Student: This site poses a mixed chemical problem. Much of it is greasy and aromatic, which rewards burying oily side chains, yet an acidic and a basic residue sit side by side at one edge, and strand backbone offers hydrogen bonds that oil can't satisfy. The target is a DUF4430 domain-containing protein from Gobiidae, the goby family, perhaps only one domain of it. The binder is a nanobody. Both are numbered straight along the chain, not by an antibody scheme.
Target sequence: MTPTIVFLLLPLLLLPEVRTKEYEFVPIEIKVVNSVKDTPAETFGASVVKGGILLGAMRRLMSSNIGFKFSIQEDEHFGPFLESVNGLSGSDRDHTYWELLVKTPTGETIRLDAGIGCYVPKAHEQIILNFNKW
Starting nanobody: EVQLAESGGGLVEPGGSLRLSCAASGRNLRFPMLGWGRQAPGKQRELVATIIRDGTTNYVDSVKGRFTISRDNAKNTVYLQMNSLKPEDTAVYYCNAIAFDLAQRVPDSWGQGTQVTVSS

Modelled complex:
């Protein structure tokens, strides 16, 4: 009788693996720069769960409703990449994109080698979202 | 790593035509812009024509009306139809690509070049 197999699978899906976990957060900054129009930069205090990815911190910052908004475009194979910040989108026609940089606590500025869906920030890093030309 | 495979160069008489082609490829790459540059003897390399994914083109003045750039987005292949060729068009023609991996721009890429010679 085939019905018995279905009932055995349902109890496994109902196991209480949901934890109300107290997350450790590390402080970071998110800085928005427009190198195309040279408008004033905006810096936001943010946090990321320890070991968490930049996208999570950006979503948390956006949810705080303090003037940081962004959108992503999903790549079928490589996941999300940053499309717009505060309504400003990269454009092939205008030769513009959102460049991802980090300023380390020691003051070094480097390009990220991962997208927002993969980068794990360290405490006291300043993540720079730079609208730039190509 | 960006790979650019050019073809279509050769010797042609003034007033003649050639069609250049270049396939752009690479693991995990997007190509928002493809193009052609050229380098004549004793001169600096110059961009000649560019095309973005939506088909919008740009040309230097010296080739407007004579050259047509096009692309096949499915193949990431760019073409340059060169008509009404002049001796001044003699150069090595290089495929050019602007490429991004994930969300970051990679360094500009140029092909190995294909010789175009316009002479009697």
């Amino acid at each position: 009788m085939t019905p018995t197999i279905v009932f055995l699978l349902l109890p496994l899906l109902l196991l209480p693996e949901v934890r109300t976990k107290e997350y450790e957060f590390v402080p970071i900054e998110i800085k928005v720069v427009n190198s195309v129009k040279d408008t004033p930069a905006e810096t936001f205090g943010a946090s990321v769960v320890k070991g968490g990815i930049l996208l999570g911190a950006m979503r948390r910052l956006m949810s705080s409703n303090i003037g940081f908004k962004f959108s992503i475009q999903e790549d079928e194979h490589f996941g999300p990449f940053l499309e717009s910040v505060n309504g400003l989108s990269g454009s092939d026609r205008d030769h513009t994109y959102w460049e991802l940089l980090v300023k380390t606590p020691t003051g070094e500025t480097i390009r990220l080698d991962a997208g927002i869906g993969c980068y794990v920030p360290k405490a006291h890093e300043q993540i720079i979202l730079n609208f730039n030309k190509w | 790593e960006v790979q650019l495979a050019e073809s279509g160069g050769g010797l042609v008489e003034p007033g003649g035509s050639l069609r250049l082609s270049c396939a752009a490829s690479g693991r995990n790459l997007r190509f928002p812009m493809l193009g052609w540059g050229r380098q004549a003897p004793g001169k600096q390399r110059e961009l000649v024509a560019t095309i973005i994914r939506d088909g919008t083109t740009n040309y230097v003045d010296s080739v407007k009306g004579r050259f047509t750039i096009s692309r096949d987005n499915a193949k990431n292949t760019v073409y340059l139809q060169m008509n009404s060729l002049k001796p001044e068009d003699t150069a090595v023609y290089y495929c050019n690509a602007i490429a991004f991996d994930l969300a970051q721009r990679v360094p500009d890429s140029w092909g190995q070049g294909t010789q175009v010679t316009v002479s009697s």

Tutor: Keep in mind that the structures and binding changes here are all computed by a model; none has been measured. In the starting model, the binder's Pro32, Met33, Ile98, Phe100 and Arg105 gather on the target's Trp134, with Phe100 and Arg105 also on its Tyr97. Asn28 and Leu102 lie against the target's Phe78. Ile52, Asp54 and Thr56 work around its Asp92 and Arg93, and Gln104 hydrogen-bonds near its Leu100, Arg111 and Leu112. This is the first incumbent.

Student: Thr56, in CDR2, hydrogen-bonds to the target's Arg93. Would threonine 56 to aspartate likely compromise the hold?

Tutor: Unlikely; the hold is predicted to stay about the same, so the incumbent stays. Asp56 forms a salt bridge with the target's Arg93, and the binder's Arg30 gains Phe78, but Ile52 loses Asp92 and Arg93. Perhaps the gained charge pairing is offset by that lost packing.

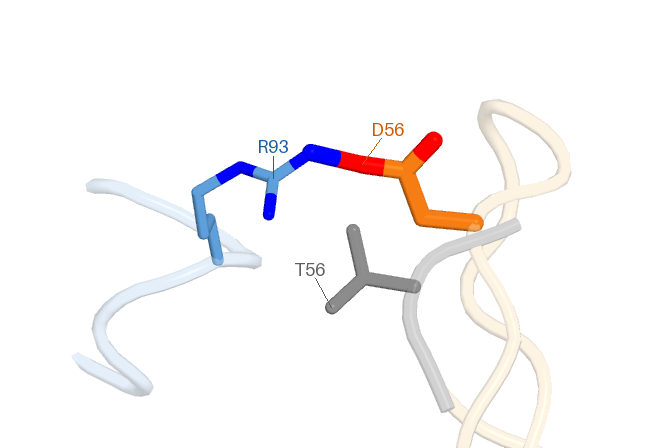
Threonine 56 to aspartate near the target's Arg93, with the old side chain gray, the new one orange and the target blue. These views use one predicted model apiece and draw its polar contacts as dashes; the text follows the consensus of the predictions, so the two can differ.

Student: What's the binding outcome of arginine 30 to isoleucine, methionine 33 to tyrosine and arginine 53 to histidine together? Arg30 just reaches the target's Phe81, Met33 rests on Trp134, and Arg53 grazes Asp92.

Tutor: A large reduction, by the prediction; the incumbent stays. The model can't settle on a placement, so there are no new contacts to read. Losing positive charge near the target's Asp92 may contribute, but three changes came together and none can be singled out.

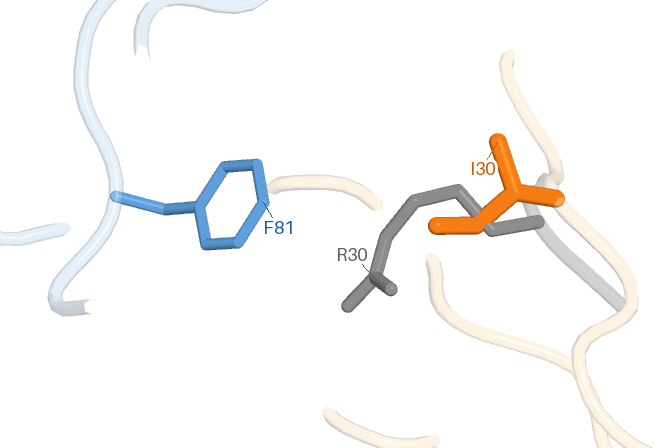
Arginine 30 to isoleucine beside the target's Phe81, laid onto the earlier design's pose.

Student: I'm planning to introduce asparagine 28 to glycine, in CDR1. Asn28 lies against the target's Phe78. What happens to binding?

Tutor: Predicted binding increases, and this candidate becomes the incumbent. Gly28 keeps only a light touch on the target's Phe78. Plausibly, a polar side chain gains little beside that aromatic ring, and the spot is better left open.

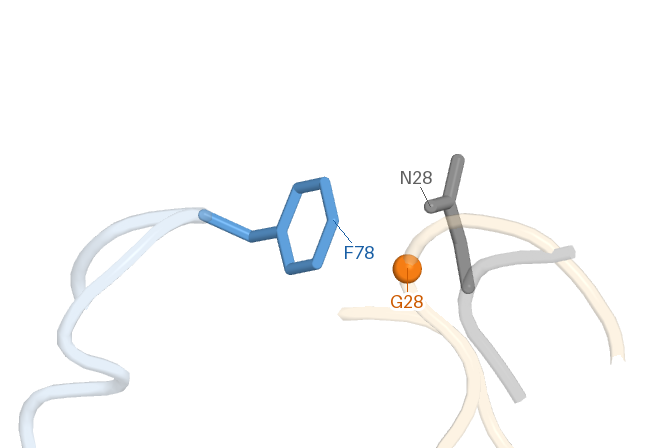
Asparagine 28 to glycine beside the target's Phe78.

Student: With Gly28 carried forward, would a variant with leucine 29 to phenylalanine, methionine 33 to alanine and threonine 56 to serine outcompete the incumbent? Leu29 has no steady contact, Met33 now touches the target's His95 and Trp134, and Thr56 hydrogen-bonds to Arg93.

Tutor: No, plausibly it would lose, and the predicted margin is large. No dependable placement emerges, so the contacts don't explain the loss or say which change matters.

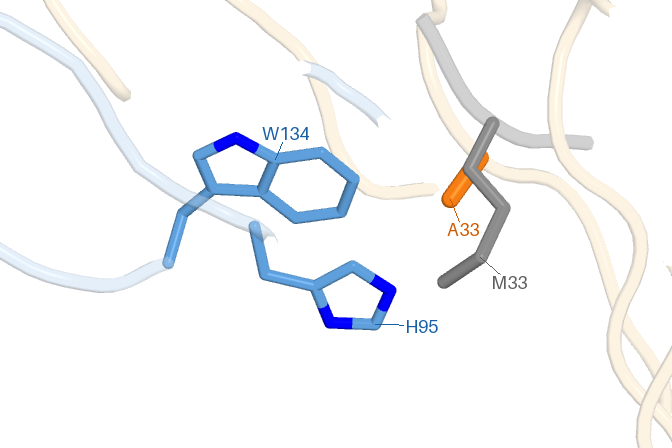
Methionine 33 to alanine near the target's His95 and Trp134.

Student: Would glycine 28 to isoleucine make the binder better? Gly28 only brushes the target's Phe78.

Tutor: Probably not; it is predicted to be far worse, and Gly28 stays. The model finds no reliable pose. Since this change stands alone, the drop belongs to it, and isoleucine's bulk may simply not fit here.

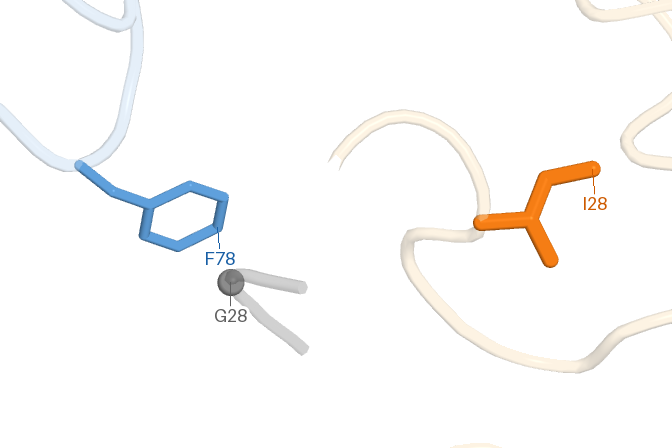
Glycine 28 to isoleucine beside the target's Phe78, laid onto the earlier design's pose.

Student: Would arginine 53 to lysine, isoleucine 98 to aspartate and glutamine 104 to glycine likely compromise the hold? In the incumbent, Arg53 has a salt bridge with the target's Asp92, and Ile98 sits on Trp134. Gln104's side chain hydrogen-bonds to the backbone of Leu100 and Leu112 and rests on Arg111.

Tutor: Yes, likely compromising it badly, according to the model, which can't place the candidate. The incumbent stays. A charged aspartate facing the target's Trp134 is one plausible problem, though the trio can't be separated.

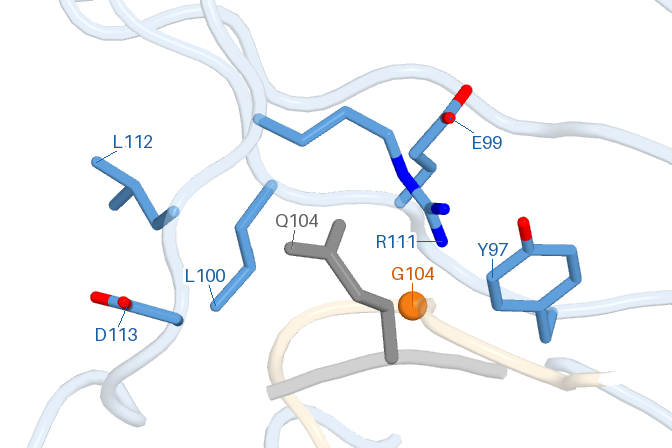
Glutamine 104 to glycine among target residues including Leu100, Arg111 and Leu112, laid onto the earlier design's pose.

Student: What's the binding outcome of arginine 53 to histidine alone, given that salt bridge with the target's Asp92?

Tutor: A large predicted reduction, so Arg53 stays. The binding pose becomes uncertain. Here the change is isolated, and the likely reason is charge: histidine is mostly neutral at ordinary pH, so it answers an aspartate less well than arginine does.

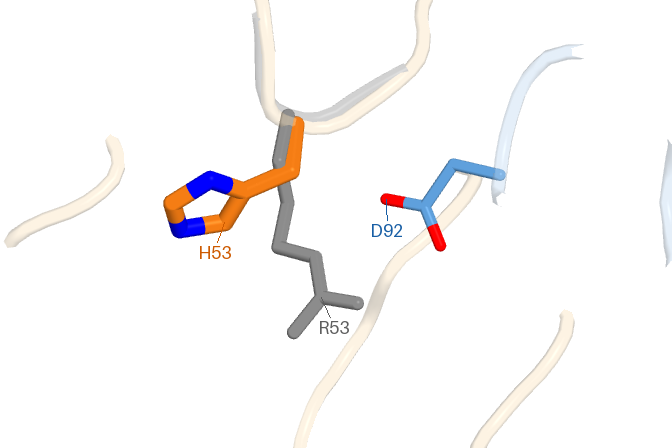
Arginine 53 to histidine by the target's Asp92, laid onto the earlier design's pose.

Student: I'm planning to introduce glycine 28 to asparagine, methionine 33 to serine and leucine 102 to proline. Gly28 skims the target's Phe78, Met33 touches His95 and Trp134, and Leu102, in CDR3, lies on Phe78 and Phe81. What happens to binding?

Tutor: Predicted binding decreases sharply, and the incumbent is unchanged. There is no trustworthy arrangement to inspect. Proline's rigidity might disturb the CDR3 loop, but that is only one suspect among three.

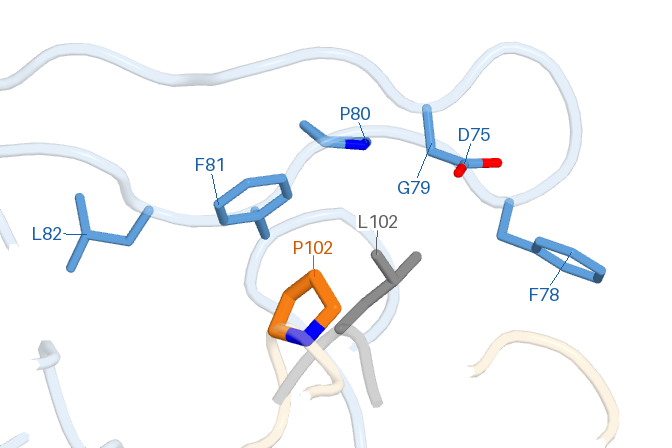
Leucine 102 to proline near the target's Phe78 and Phe81, laid onto the earlier design's pose.

Student: Would a variant with only leucine 102 to phenylalanine outcompete the incumbent? Leu102 covers the target's Phe78 and Phe81.

Tutor: Plausibly not; they look evenly matched in the prediction, so Leu102 stays. Phe102 keeps the target's Phe78 but gives up Phe81. Both side chains are large and oily, which may be why the swap costs so little.

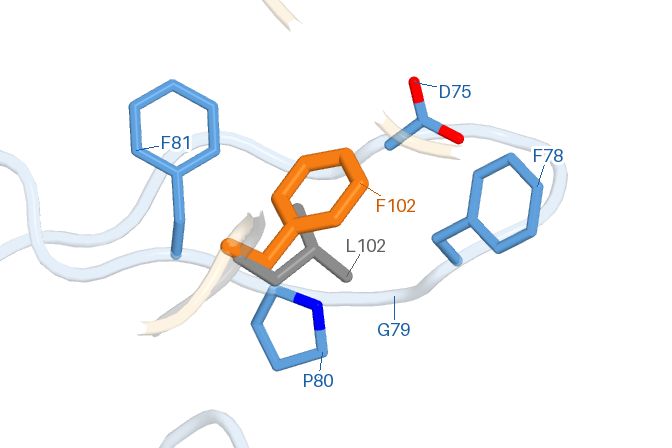
Leucine 102 to phenylalanine near the target's Phe78 and Phe81.

Student: Would glycine 28 to alanine, methionine 33 to tryptophan and arginine 105 to aspartate make the binder better? Gly28 and Met33 have the contacts we've discussed. Arg105 lies on the target's Tyr97 and Trp134, and its backbone hydrogen-bonds to Arg111.

Tutor: Probably not; it looks far worse in the prediction, with no stable pose, and the incumbent holds. Aspartate is too short to cover the target's aromatic rings as arginine does, which may matter, but the three changes remain entangled.

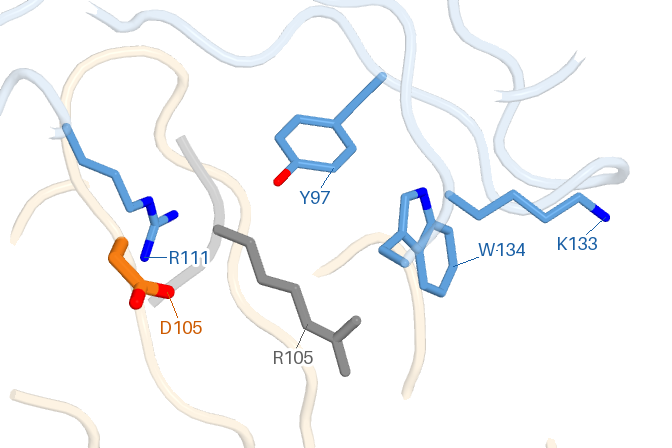
Arginine 105 to aspartate near the target's Tyr97, Arg111 and Trp134, laid onto the earlier design's pose.

Student: Would glycine 28 to arginine, leucine 102 to valine and alanine 103 to lysine likely compromise the hold? Gly28 and Leu102 are as before, and Ala103 rests on the target's Ala114.

Tutor: Yes, likely compromising it, by a plain rather than drastic predicted margin; none of the three is kept. Arg28 now lies on the target's Phe78, Val102 on Gln73, Asp75 and Phe81, and Lys103 on Phe81. The binder's Arg30 takes over the salt bridge to Asp92 that Arg53 loses, Ile52 leaves Asp92, and Gln104 hydrogen-bonds to the backbone of Ala114. Contacts are traded more than lost, so they don't clearly explain the drop.

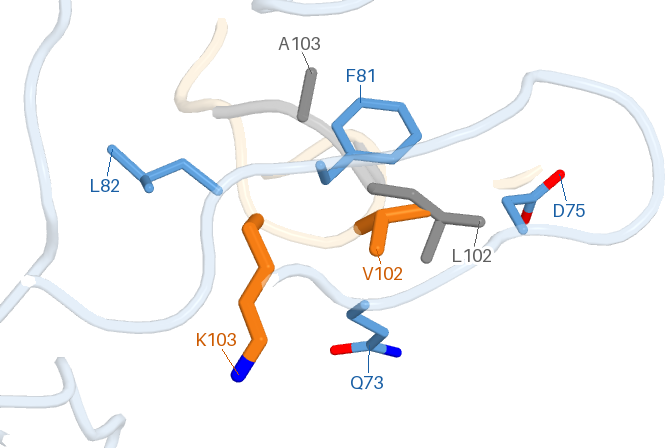
Leucine 102 to valine and alanine 103 to lysine near the target's Gln73, Asp75 and Phe81, with the old binder laid onto the new pose.

Student: What's the binding outcome of glutamine 104 to isoleucine alone? Gln104 hydrogen-bonds to the backbone of the target's Leu100 and Leu112 and rests on Arg111.

Tutor: A large predicted reduction, so Gln104 stays. The model loses its confident placement. Isoleucine's side chain can't hydrogen-bond, which probably leaves the target's backbone unsatisfied.

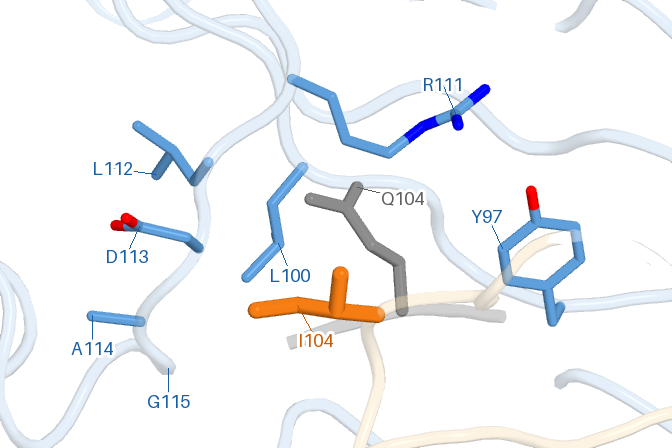
Glutamine 104 to isoleucine among target residues including Leu100, Arg111 and Leu112.

Student: I'm planning to introduce aspartate 54 to phenylalanine, glutamine 104 to tryptophan and arginine 105 to tryptophan. Asp54 has a salt bridge with the target's Arg93; Gln104 and Arg105 hold the contacts already described. What happens to binding?

Tutor: Predicted binding decreases by a wide margin, and the incumbent stays. No convincing pose appears. Phenylalanine can't replace aspartate's charge opposite the target's Arg93, a plausible part of the loss, but not a proven one with two tryptophans arriving as well.

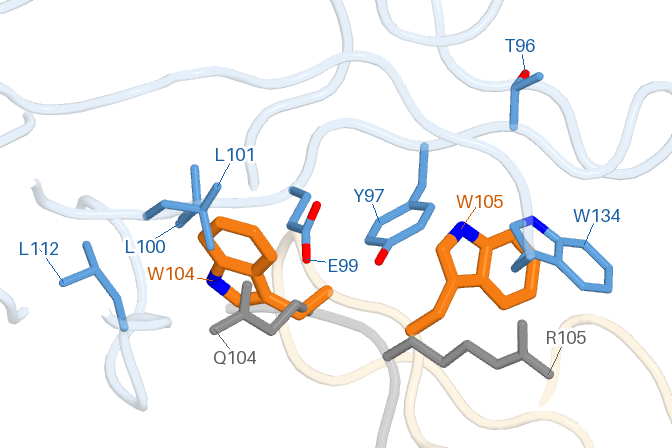
Glutamine 104 and arginine 105, both to tryptophan, near target residues including Tyr97, Leu100 and Trp134, laid onto the earlier design's pose.

Student: Would a variant with glycine 28 to asparagine, methionine 33 to lysine and leucine 102 to proline outcompete the incumbent? Gly28 grazes the target's Phe78, Met33 touches His95 and Trp134, and Leu102 covers Phe78 and Phe81.

Tutor: No, plausibly it would lose heavily, by the prediction. Again the pose is unresolved. Lysine puts a charge where methionine offered oil, a possible factor, but this group doesn't isolate it.

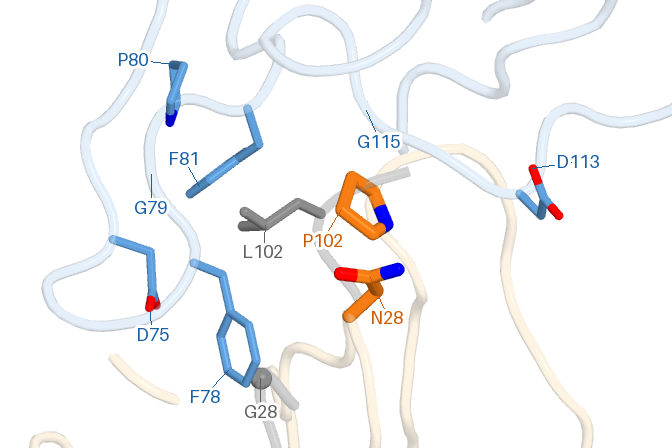
Glycine 28 to asparagine and leucine 102 to proline near target residues including Phe78 and Phe81.

Student: Would methionine 33 to alanine, threonine 56 to serine and proline 107 to tyrosine make the binder better? Met33 touches the target's His95 and Trp134, Thr56 hydrogen-bonds to Arg93, and Pro107 has no steady contact.

Tutor: Probably, yes; it is predicted to be far better, and all three changes join Gly28 in the new incumbent. Ala33 keeps the target's Trp134 but drops His95, Ser56 keeps the Arg93 bond, and Tyr107 still touches nothing steadily. Elsewhere, Phe100 and Gln104 gain Phe81, and Leu102 gains a backbone-to-backbone hydrogen bond with Gly115. Gln104 gives up its bonds to the backbone of Leu100 and Leu112, and Arg105 leaves Tyr97. The wider grip on Phe81 may help, but credit can't be divided. Alanine 33 and serine 56 also appeared in the losing trio with phenylalanine 29, so company matters.

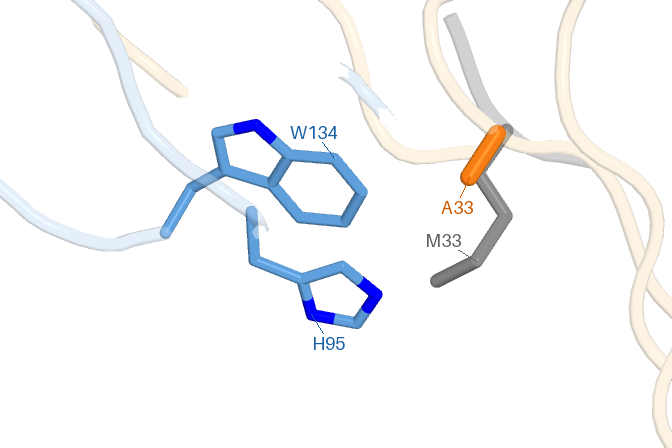
Methionine 33 to alanine near the target's His95 and Trp134.

Student: Would arginine 30 to glycine, aspartate 54 to threonine and phenylalanine 100 to leucine likely compromise the hold? Arg30 now hydrogen-bonds to the target's Gln73 and lies on Phe81, Asp54 pairs with Arg93, and Phe100 covers Phe81, Tyr97 and Trp134.

Tutor: Yes, likely compromising it severely, by the prediction; the incumbent stays. Gly30 and Thr54 make no steady contact, Leu100 only grazes the target's Phe78, and the binder's Arg27 loses Phe78. Losing charge and aromatic surface together fits the result, without ranking the three.

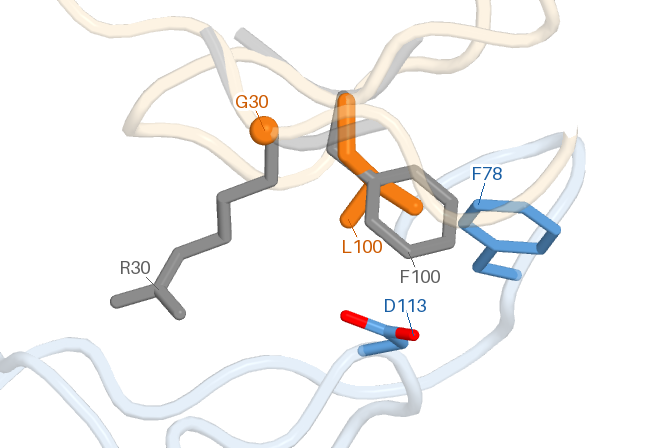
Arginine 30 to glycine and phenylalanine 100 to leucine, with the target's Phe78 and Asp113 and the old binder laid onto the new pose.

Student: What's the binding outcome of serine 56 to methionine, isoleucine 98 to leucine and glutamine 104 to leucine? Ser56 hydrogen-bonds to the target's Arg93, and Ile98 sits on Trp134. Gln104 now lies on Phe81, Leu82 and Leu100, with hydrogen bonds to the backbone of Leu82 and Trp98.

Tutor: A large predicted reduction, with no settled pose, so nothing carries forward. Methionine and leucine can't supply the side-chain hydrogen bonds of serine and glutamine, a likely but unseparated cause.

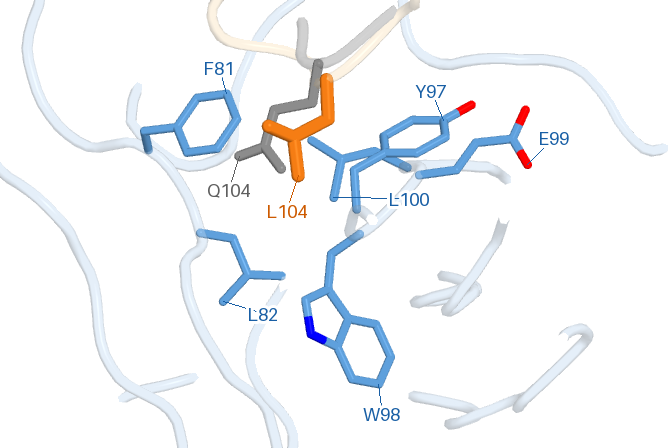
Glutamine 104 to leucine among target residues including Phe81, Leu82 and Trp98, laid onto the earlier design's pose.

Student: I'm planning to introduce arginine 27 to glycine, glutamine 104 to arginine and arginine 105 to histidine. Arg27 lies on the target's Phe78, Gln104 is as just described, and Arg105 rests on Arg111. What happens to binding?

Tutor: Predicted binding decreases greatly, and the incumbent stands. Gly27 touches nothing steadily, and Arg104 keeps only the target's Leu100. His105 stays on Arg111 and hydrogen-bonds to the backbone of Leu112. Leu102 gains Phe81 but loses its backbone bond with Gly115, Phe100 loses Phe81, and Ala103 loses Asp113. The lost contacts outnumber the gains, which fits the drop but doesn't assign blame.

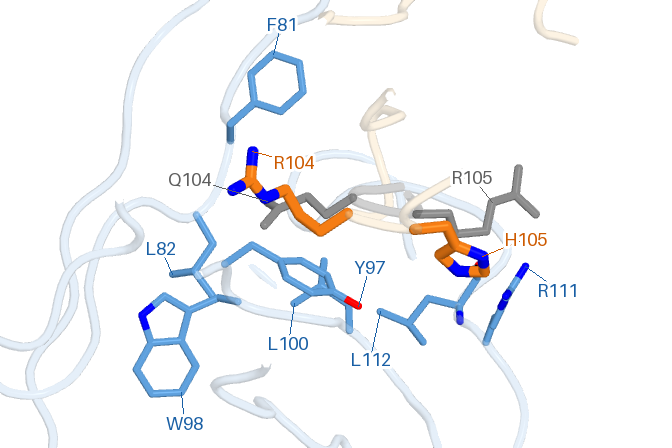
Glutamine 104 to arginine and arginine 105 to histidine near target residues including Leu82, Trp98, Leu100 and Arg111.

Student: So which design is best overall?

Tutor: The incumbent with glycine 28, alanine 33, serine 56 and tyrosine 107, predicted to be far better than the start. Whether it really binds is unknown.
Best design: EVQLAESGGGLVEPGGSLRLSCAASGRGLRFPALGWGRQAPGKQRELVATIIRDGSTNYVDSVKGRFTISRDNAKNTVYLQMNSLKPEDTAVYYCNAIAFDLAQRVYDSWGQGTQVTVSS

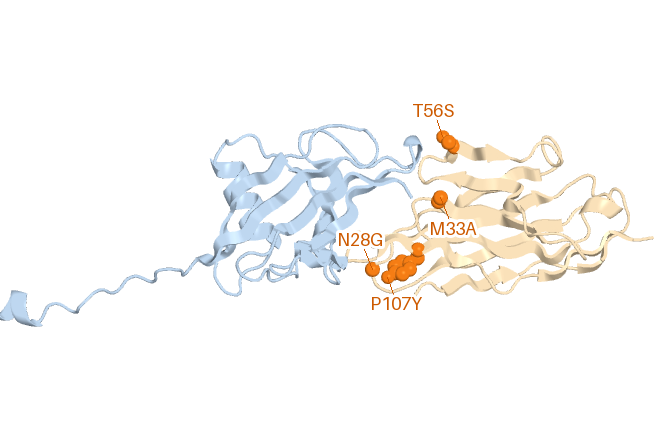
The whole final complex, with the target pale blue, the binder pale orange and the side chains that differ from the start as orange spheres.

Student: What does this target want from a binder, then?

Tutor: The predictions favor oil in the middle and matched charge at the edge. Against the target's Trp134, they favor Ile98, Phe100 and a compact Ala33; bulkier or polar choices at 33 lose, though only in groups. Leu102 suits the target's Phe78, and phenylalanine does about as well. At 28, glycine is favored and isoleucine alone is heavily penalized.

At the charged edge, keep Arg53 for the target's Asp92, since histidine alone fails there, and Asp54 for Arg93. Position 56 wants a small side chain that can bond to Arg93: threonine, serine and aspartate all serve. Keep Gln104, whose side chain bonds to strand backbone; isoleucine alone is far worse, and every other substitute loses in company. Replacing Arg27, Arg30 or Arg105 also appears only in losing groups, so caution there is sensible but unproven. Tyr107's role stays open, since it makes no steady contact.